# Side-chain substitutions in a minibinder against Rex

The target is the redox-sensing transcriptional repressor Rex from Actinomycetes.

Target sequence: MTGQAGGDPNGSGSAALAAASPDEAPRAPRPRAIPEATVGRLAVYLRVLTDPHAHRLQQQVEHGIVSSAELAAAAGVNPAGLRRDLSFLGSHGVRGVGYDVAKLIDEIRRVLGAHHHFRVALVGIGNLGQALAGYAGFGGRGFDIAALFDVDDDKIGRSVSGVQVRHLSEATQVCAAESITIGLIATPESVAQHVADALVEAGIHSILNFAPGLVTVPEGVEVRRVDLSLELQMLAFHETSRVGGAVL

Starting minibinder, 94 residues: GVNYPAIFRELKRRMERNARRLGLTGPADQAKMAADLNTAMILIVIAGNAPPDEREEILELLRKELYSIPTMTDRDTEEMIALLRRIFAAADAE

Computed backbone of the complex, before any changes:
Amino acid sequence: MTGQAGGDPNGSGSAALAAASPDEAPRAPRPRAIPEATVGRLAVYLRVLTDPHAHRLQQQVEHGIVSSAELAAAAGVNPAGLRRDLSFLGSHGVRGVGYDVAKLIDEIRRVLGAHHHFRVALVGIGNLGQALAGYAGFGGRGFDIAALFDVDDDKIGRSVSGVQVRHLSEATQVCAAESITIGLIATPESVAQHVADALVEAGIHSILNFAPGLVTVPEGVEVRRVDLSLELQMLAFHETSRVGGAVL
Amino acid sequence: GVNYPAIFRELKRRMERNARRLGLTGPADQAKMAADLNTAMILIVIAGNAPPDEREEILELLRKELYSIPTMTDRDTEEMIALLRRIFAAADAE
């Protein structure tokens, strides 16, 4: 981050177009705060370049070169927007030729690994918890599952994706040692409130709750509940309304 | 791509039919079924986004979850798992 508190050189919303922006001159190679939207698109570019199921760039990946037009088409963005996004990574494309695929992959990984890296504790290592602990998509979005907790003695000491399951009573010590700031709850409803309380006691102020029902937390703690069934119902309602009776 | 809305509608349909057959239609039963459906849908999305070499472990976790759901029969569970395998294999082959 450029460390500016209200000193944004591009404060175009305040009064006047203050000037021909100086942004173009100093933008090359320097690291700076990357917009969240750009970070999200960088993750998409990486997936398109590396996913073995993404066949749209297979030949380009094999030959080691991809044009901005080819990558933008595969990622569903326009080429100018893609070039702007990639400019945050510094110089690595050759005009008229394209981008070295391996080099681009490495640079995107480096940026994503350094950006907004949150360490996460997951509580409840049942079927959902095990699947969440192994889900590689979190790492690509800047979240590392750094600790696993349960209270079931049969689960303590097991490893999931290289992380050992510890007893929930260790949460305060482990979360501090691992710099954990986000908690995920994947337990049954009957214990979800107890788990939320333990996470708050451990210093966690951001909770994503996969358990049924609501949990109560103190002021200053954010809790979000995951409810895909409601989201699906809203999507089905929208789709039915869009098509009307013609499809049904 | 994978048509998740269609998969979720089929899963919901089977659970609702079985709930009616088993008399599990009270408010508490309906709340449990909605929670179970939500858990299953999350597992299905995780499986669909996993690489093929990691997906089978996730599908096994989903199978165990479905077997624990009062409104899922053994037959419906195995049919859903078989359906998901075919859908994901077709998506992989694209």

The site on Rex is mostly helical, spanning N127 to A136 and V226 to T240, with loop residues F210 and P212 alongside. The binder faces it with three helices. All structures and binding effects here come from computation, so they are plausible estimates rather than measurements.

## 1. L43M

In the starting design, L43 on binder helix 2 rests against Rex L128. What happens when methionine takes its place?

Result: The predicted effect is strongly positive, and L43M enters the working design. M43 reaches Rex N127 as well as L128, and binder N49 gains a contact with Rex Y135. The longer, unbranched side chain probably follows this surface more closely.

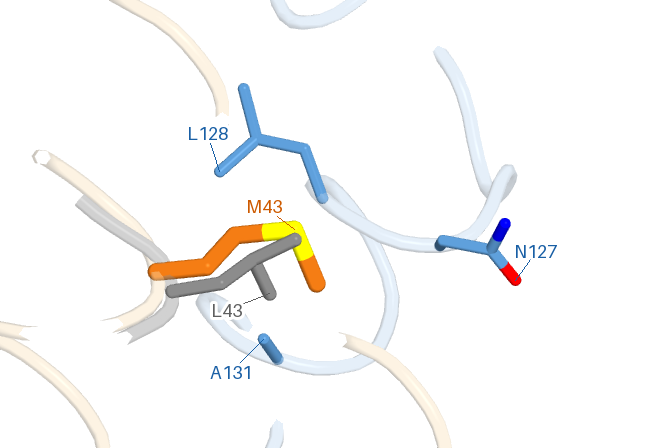
L43M, with the old side chain in gray, the new one in orange, and Rex N127, L128 and A131 in blue. Only one of the repeated predictions is pictured each time, with dashes for its possible hydrogen bonds; the text goes by what most predictions agree on, which may be fewer bonds.

## 2. E65D

Binder E65, on helix 3, hydrogen-bonds to Rex N127. How does a shorter acidic side chain fare?

Result: The predicted effect is negative, so E65 stays. D65 still touches N127 but loses the hydrogen bond, presumably because its carboxylate falls short.

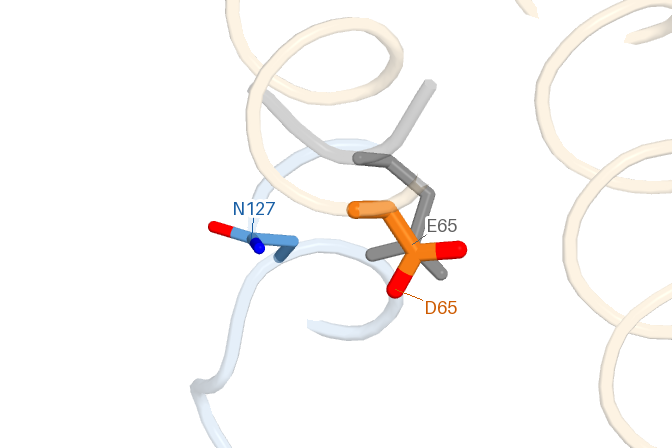
E65D beside Rex N127.

## 3. I42V

On binder helix 2, I42 sits among Rex L128, F210, V226 and L228. What does trimming it to valine do?

Result: Predicted binding is about the same, and I42 is retained. V42 gives up V226 but keeps the other hydrophobic partners, which seem to suffice.

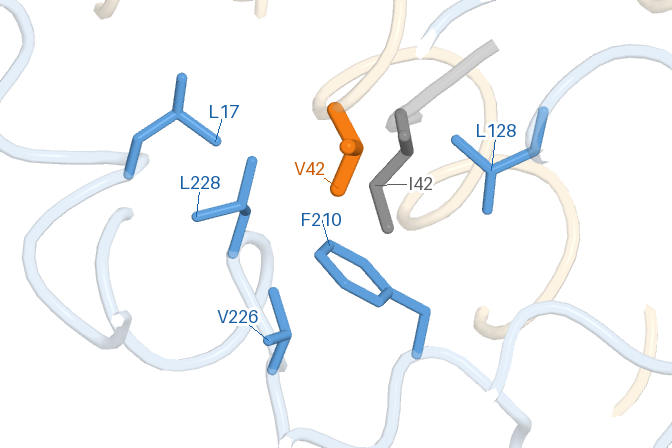
I42V among Rex L128, F210, V226 and L228.

## 4. K64T

K64, on binder helix 3, only grazes Rex N127. Does a substitution to threonine matter?

Result: This variant has a negative predicted effect and is set aside. T64 lies against N127, and the binder shifts on the target. A short, branched side chain may favor a less suitable placement despite the closer contact.

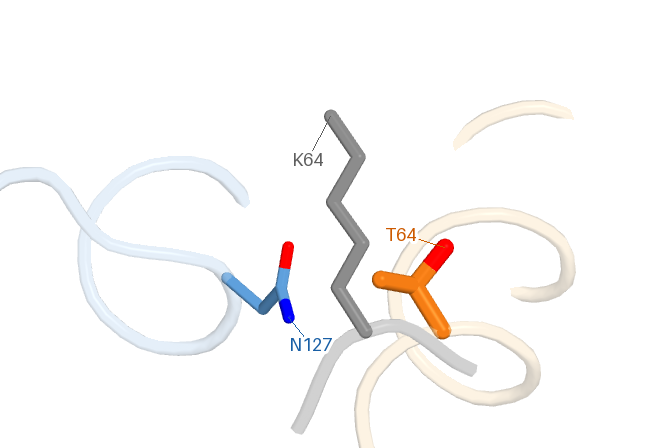
K64T next to Rex N127.

## 5. E57R

Binder E57, on helix 3, has no consistent contact with Rex. What follows when arginine reverses its charge?

Result: The effect on predicted binding is positive, and E57R joins L43M in the working design. R57 brushes Rex Q130, and the binder settles differently. So light a contact explains little, although the new charge or placement may contribute.

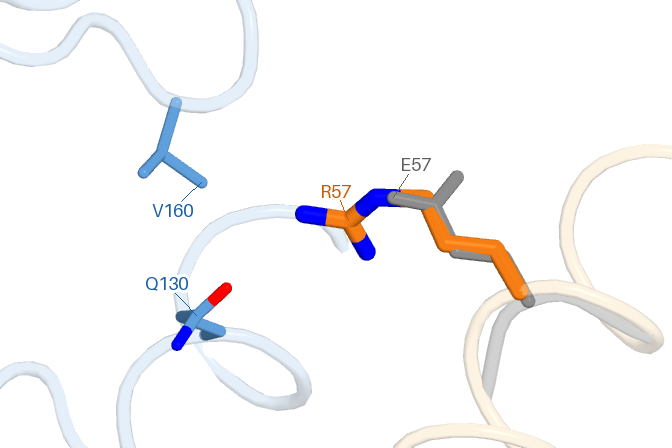
E57R with Rex Q130 and V160.

## 6. P5V

In the working design, P5 on helix 1 lightly touches Rex L232 and L235. How does valine compare?

Result: Valine has a positive predicted effect and is carried forward. V5 nestles against Rex L235 and A236. Binder F8 gains contact with Rex S229 and binder R9 with Rex A236, while binder M41 trades Rex S229 for L232. Replacing the rigid proline may let helix 1 sit more snugly on this largely nonpolar surface.

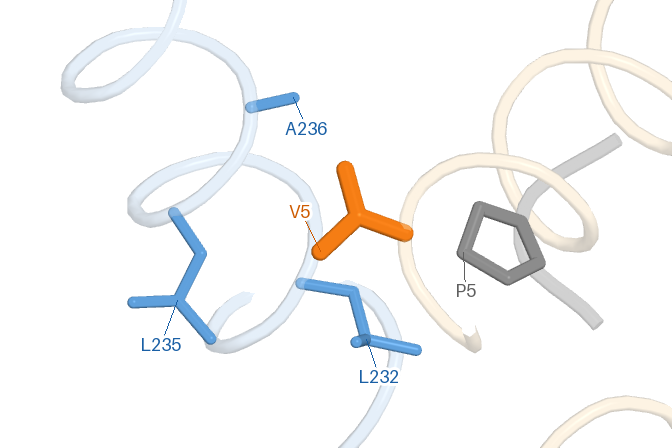
P5V facing Rex L232, L235 and A236.

## 7. L61W

Binder L61, on helix 3, lies against Rex N127, Q130 and A131. What is the effect of tryptophan here?

Result: It is predicted to be strongly negative, and L61 remains. W61 keeps the same neighbors and even adds a hydrogen bond to Q130, so the contacts alone do not explain the loss. The bulky ring may be hard to accommodate between the helices.

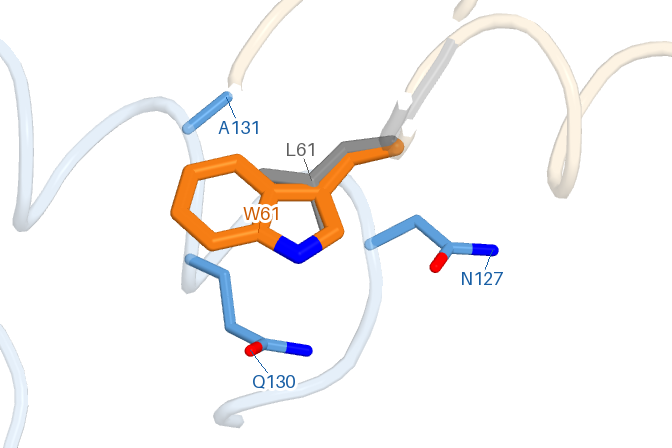
L61W near Rex N127, Q130 and A131, with the old binder laid onto the new pose.

## 8. R57V

R57, on binder helix 3, now skims Rex Q130 and G134. What happens if it becomes valine?

Result: The working design keeps R57, because the predicted effect is negative. Like the original glutamate, V57 makes no lasting contact with Rex. Arginine's reach or positive charge therefore seems useful at this edge.

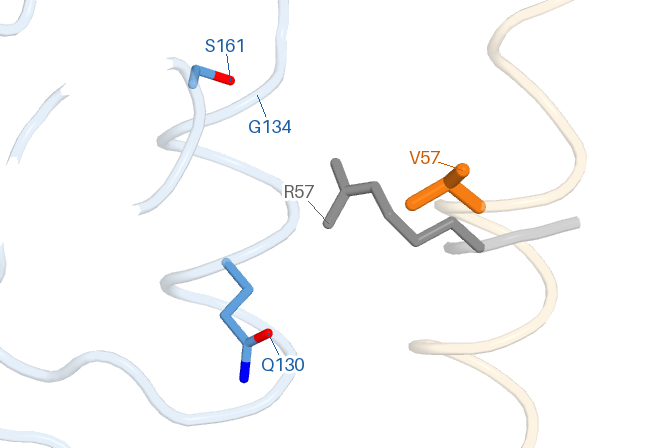
R57V with Rex Q130, G134 and S161.

## 9. I46L

On binder helix 2, I46 meets Rex A131, L132 and Y135. Does its isomer leucine behave differently?

Result: Yes, the predicted effect is positive, and I46L is adopted. L46 has the same partners, but helix 3 gains new interactions. Binder E54 contacts Rex Y135 and hydrogen-bonds to the backbone of Rex A136, while binder R57 bonds to the backbone of Rex Q130. Moving the side chain's branch point may allow the neighboring helix to settle closer.

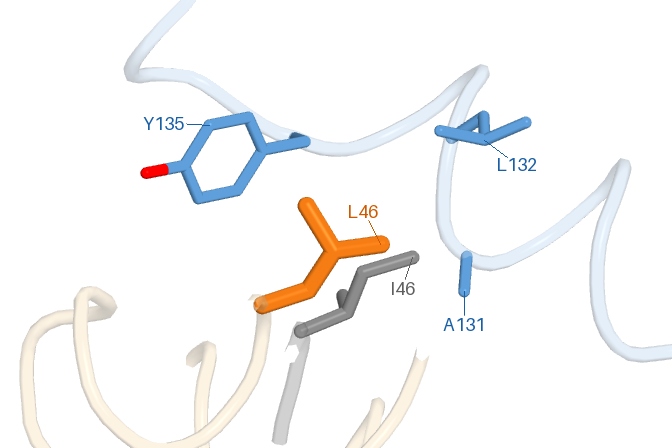
I46L against Rex A131, L132 and Y135.

## 10. K64M

Binder K64, on helix 3, still makes only glancing contact with Rex N127. What does uncharged methionine do there?

Result: The predicted effect is neutral, and lysine stays. M64 touches N127 just as lightly. Taken with K64T, this suggests that a long, flexible shape matters more here than charge.

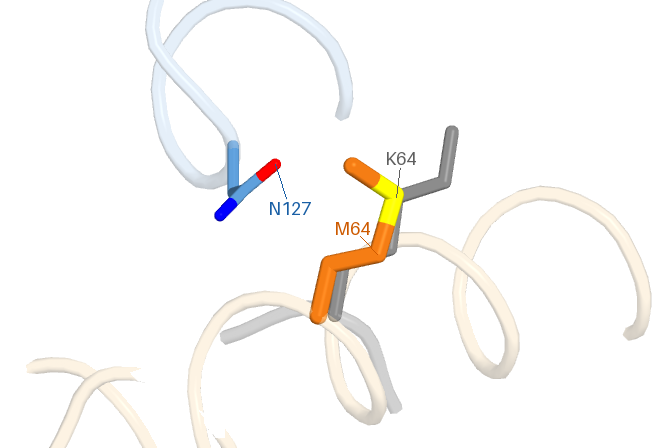
K64M beside Rex N127.

## 11. L46K

Binder L46, on helix 2, covers Rex A131, L132 and Y135. How does lysine fare in that spot?

Result: A strongly negative effect is predicted, so L46 is kept. The variant cannot be placed reliably on Rex, leaving its contacts unknown. The likely cause is the cost of burying a charge against a hydrophobic patch.

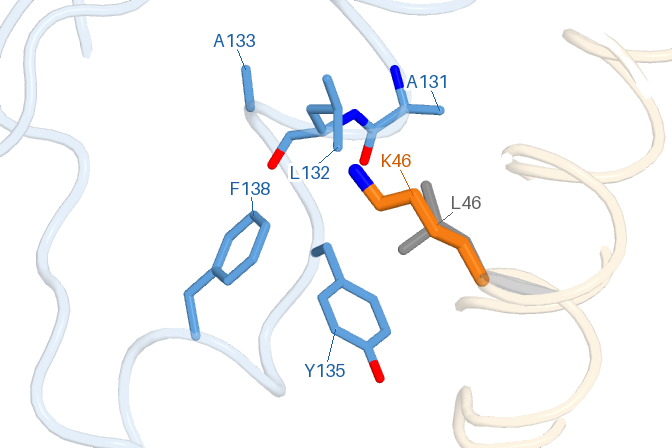
L46K laid onto the earlier design's pose, near Rex A131, L132, Y135 and F138.

## 12. V45L

V45, on binder helix 2, touches Rex L228. What comes of enlarging it to leucine?

Result: Essentially no change is predicted, and V45 remains. L45 meets the same residue and finds no new partner, so either hydrophobic side chain appears adequate.

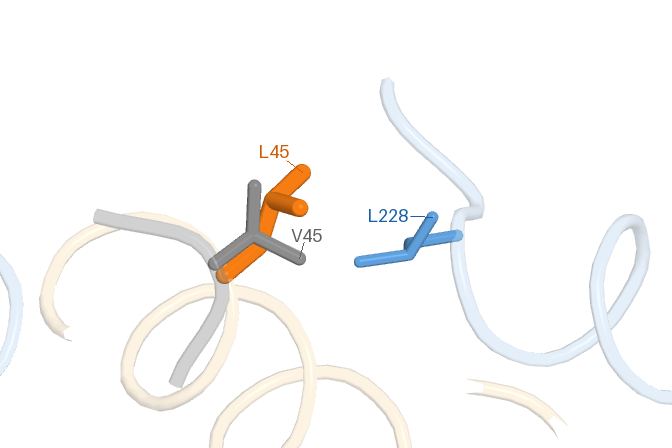
V45L next to Rex L228.

## 13. E65Y

Binder E65, on helix 3, both rests against Rex N127 and hydrogen-bonds to it. What happens with tyrosine?

Result: The substitution is dropped, as its predicted effect is negative. Y65 keeps the contact but lacks the hydrogen bond, just as aspartate does. Both variants point to that bond as glutamate's likely contribution.

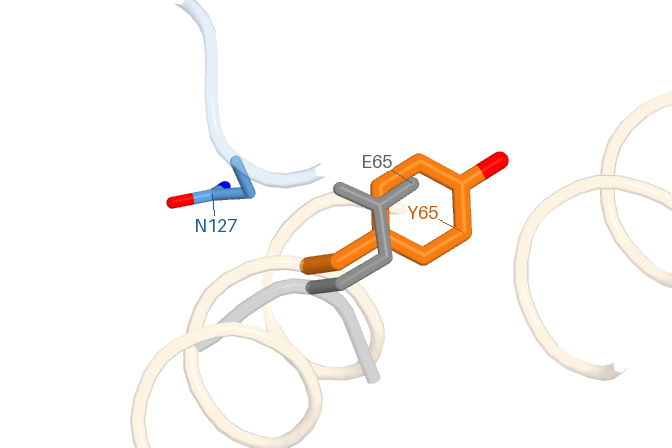
E65Y facing Rex N127.

## 14. R9E

On binder helix 1, R9 lies against Rex A236 and hydrogen-bonds to its backbone and to Rex T240. How does glutamate compare?

Result: The predicted effect is about neutral, and R9 stays. E9 still touches A236 but forms neither bond. These bonds may be worth little because water competes for them at the rim of the interface.

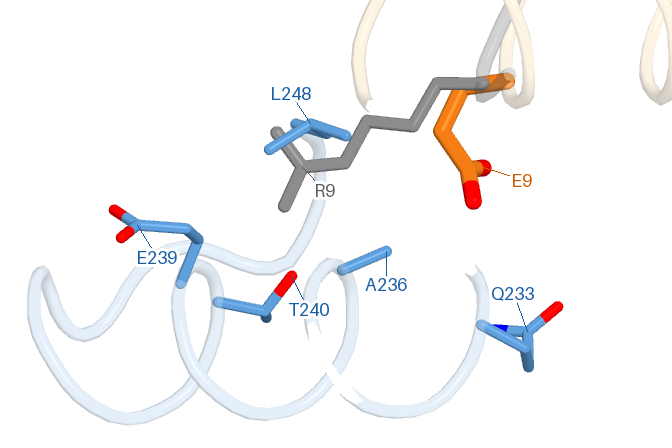
R9E with Rex Q233, A236, E239 and T240.

## The final design

The best design overall carries P5V/L43M/I46L/E57R. Its predicted binding is far better than that of the start, and its interface is modelled with confidence.

Final sequence: GVNYVAIFRELKRRMERNARRLGLTGPADQAKMAADLNTAMIMIVLAGNAPPDERERILELLRKELYSIPTMTDRDTEEMIALLRRIFAAADAE

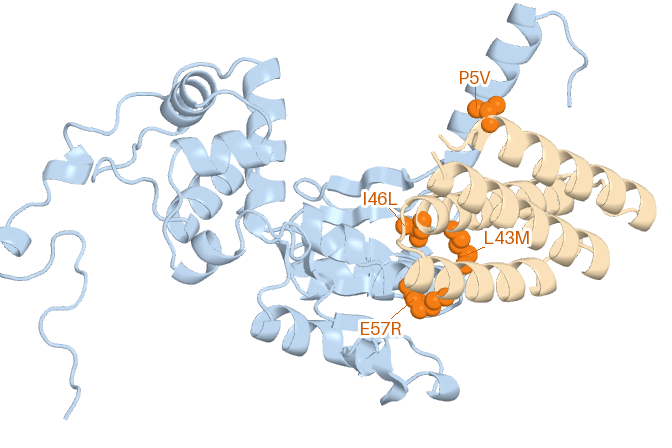
The final complex, with Rex in pale blue, the binder in pale orange, and the side chains that differ from the start as orange spheres.

## What Rex wants from a binder

The predictions favor a hydrophobic center on binder helix 2. I42 and V45 cover the patch around Rex L228, with some latitude in size. Methionine is preferred at 43, against Rex N127 and L128, and leucine at 46, against Rex A131, L132 and Y135. Binder N38 adds hydrogen bonds to the Rex backbone, though no variant tests it.

On helix 1, valine is favored over proline at 5, beside the untested F8, while position 9 accepts either charge. Helix 3 does best with arginine at 57, leucine at 61, a long, flexible residue at 64, and glutamate at 65 to hydrogen-bond with Rex N127.

The predictions argue against a charge at binder position 46 and a bulky ring at 61 above all. They also disfavor valine at 57, threonine at 64, and substitutions at 65 that give up its hydrogen bond.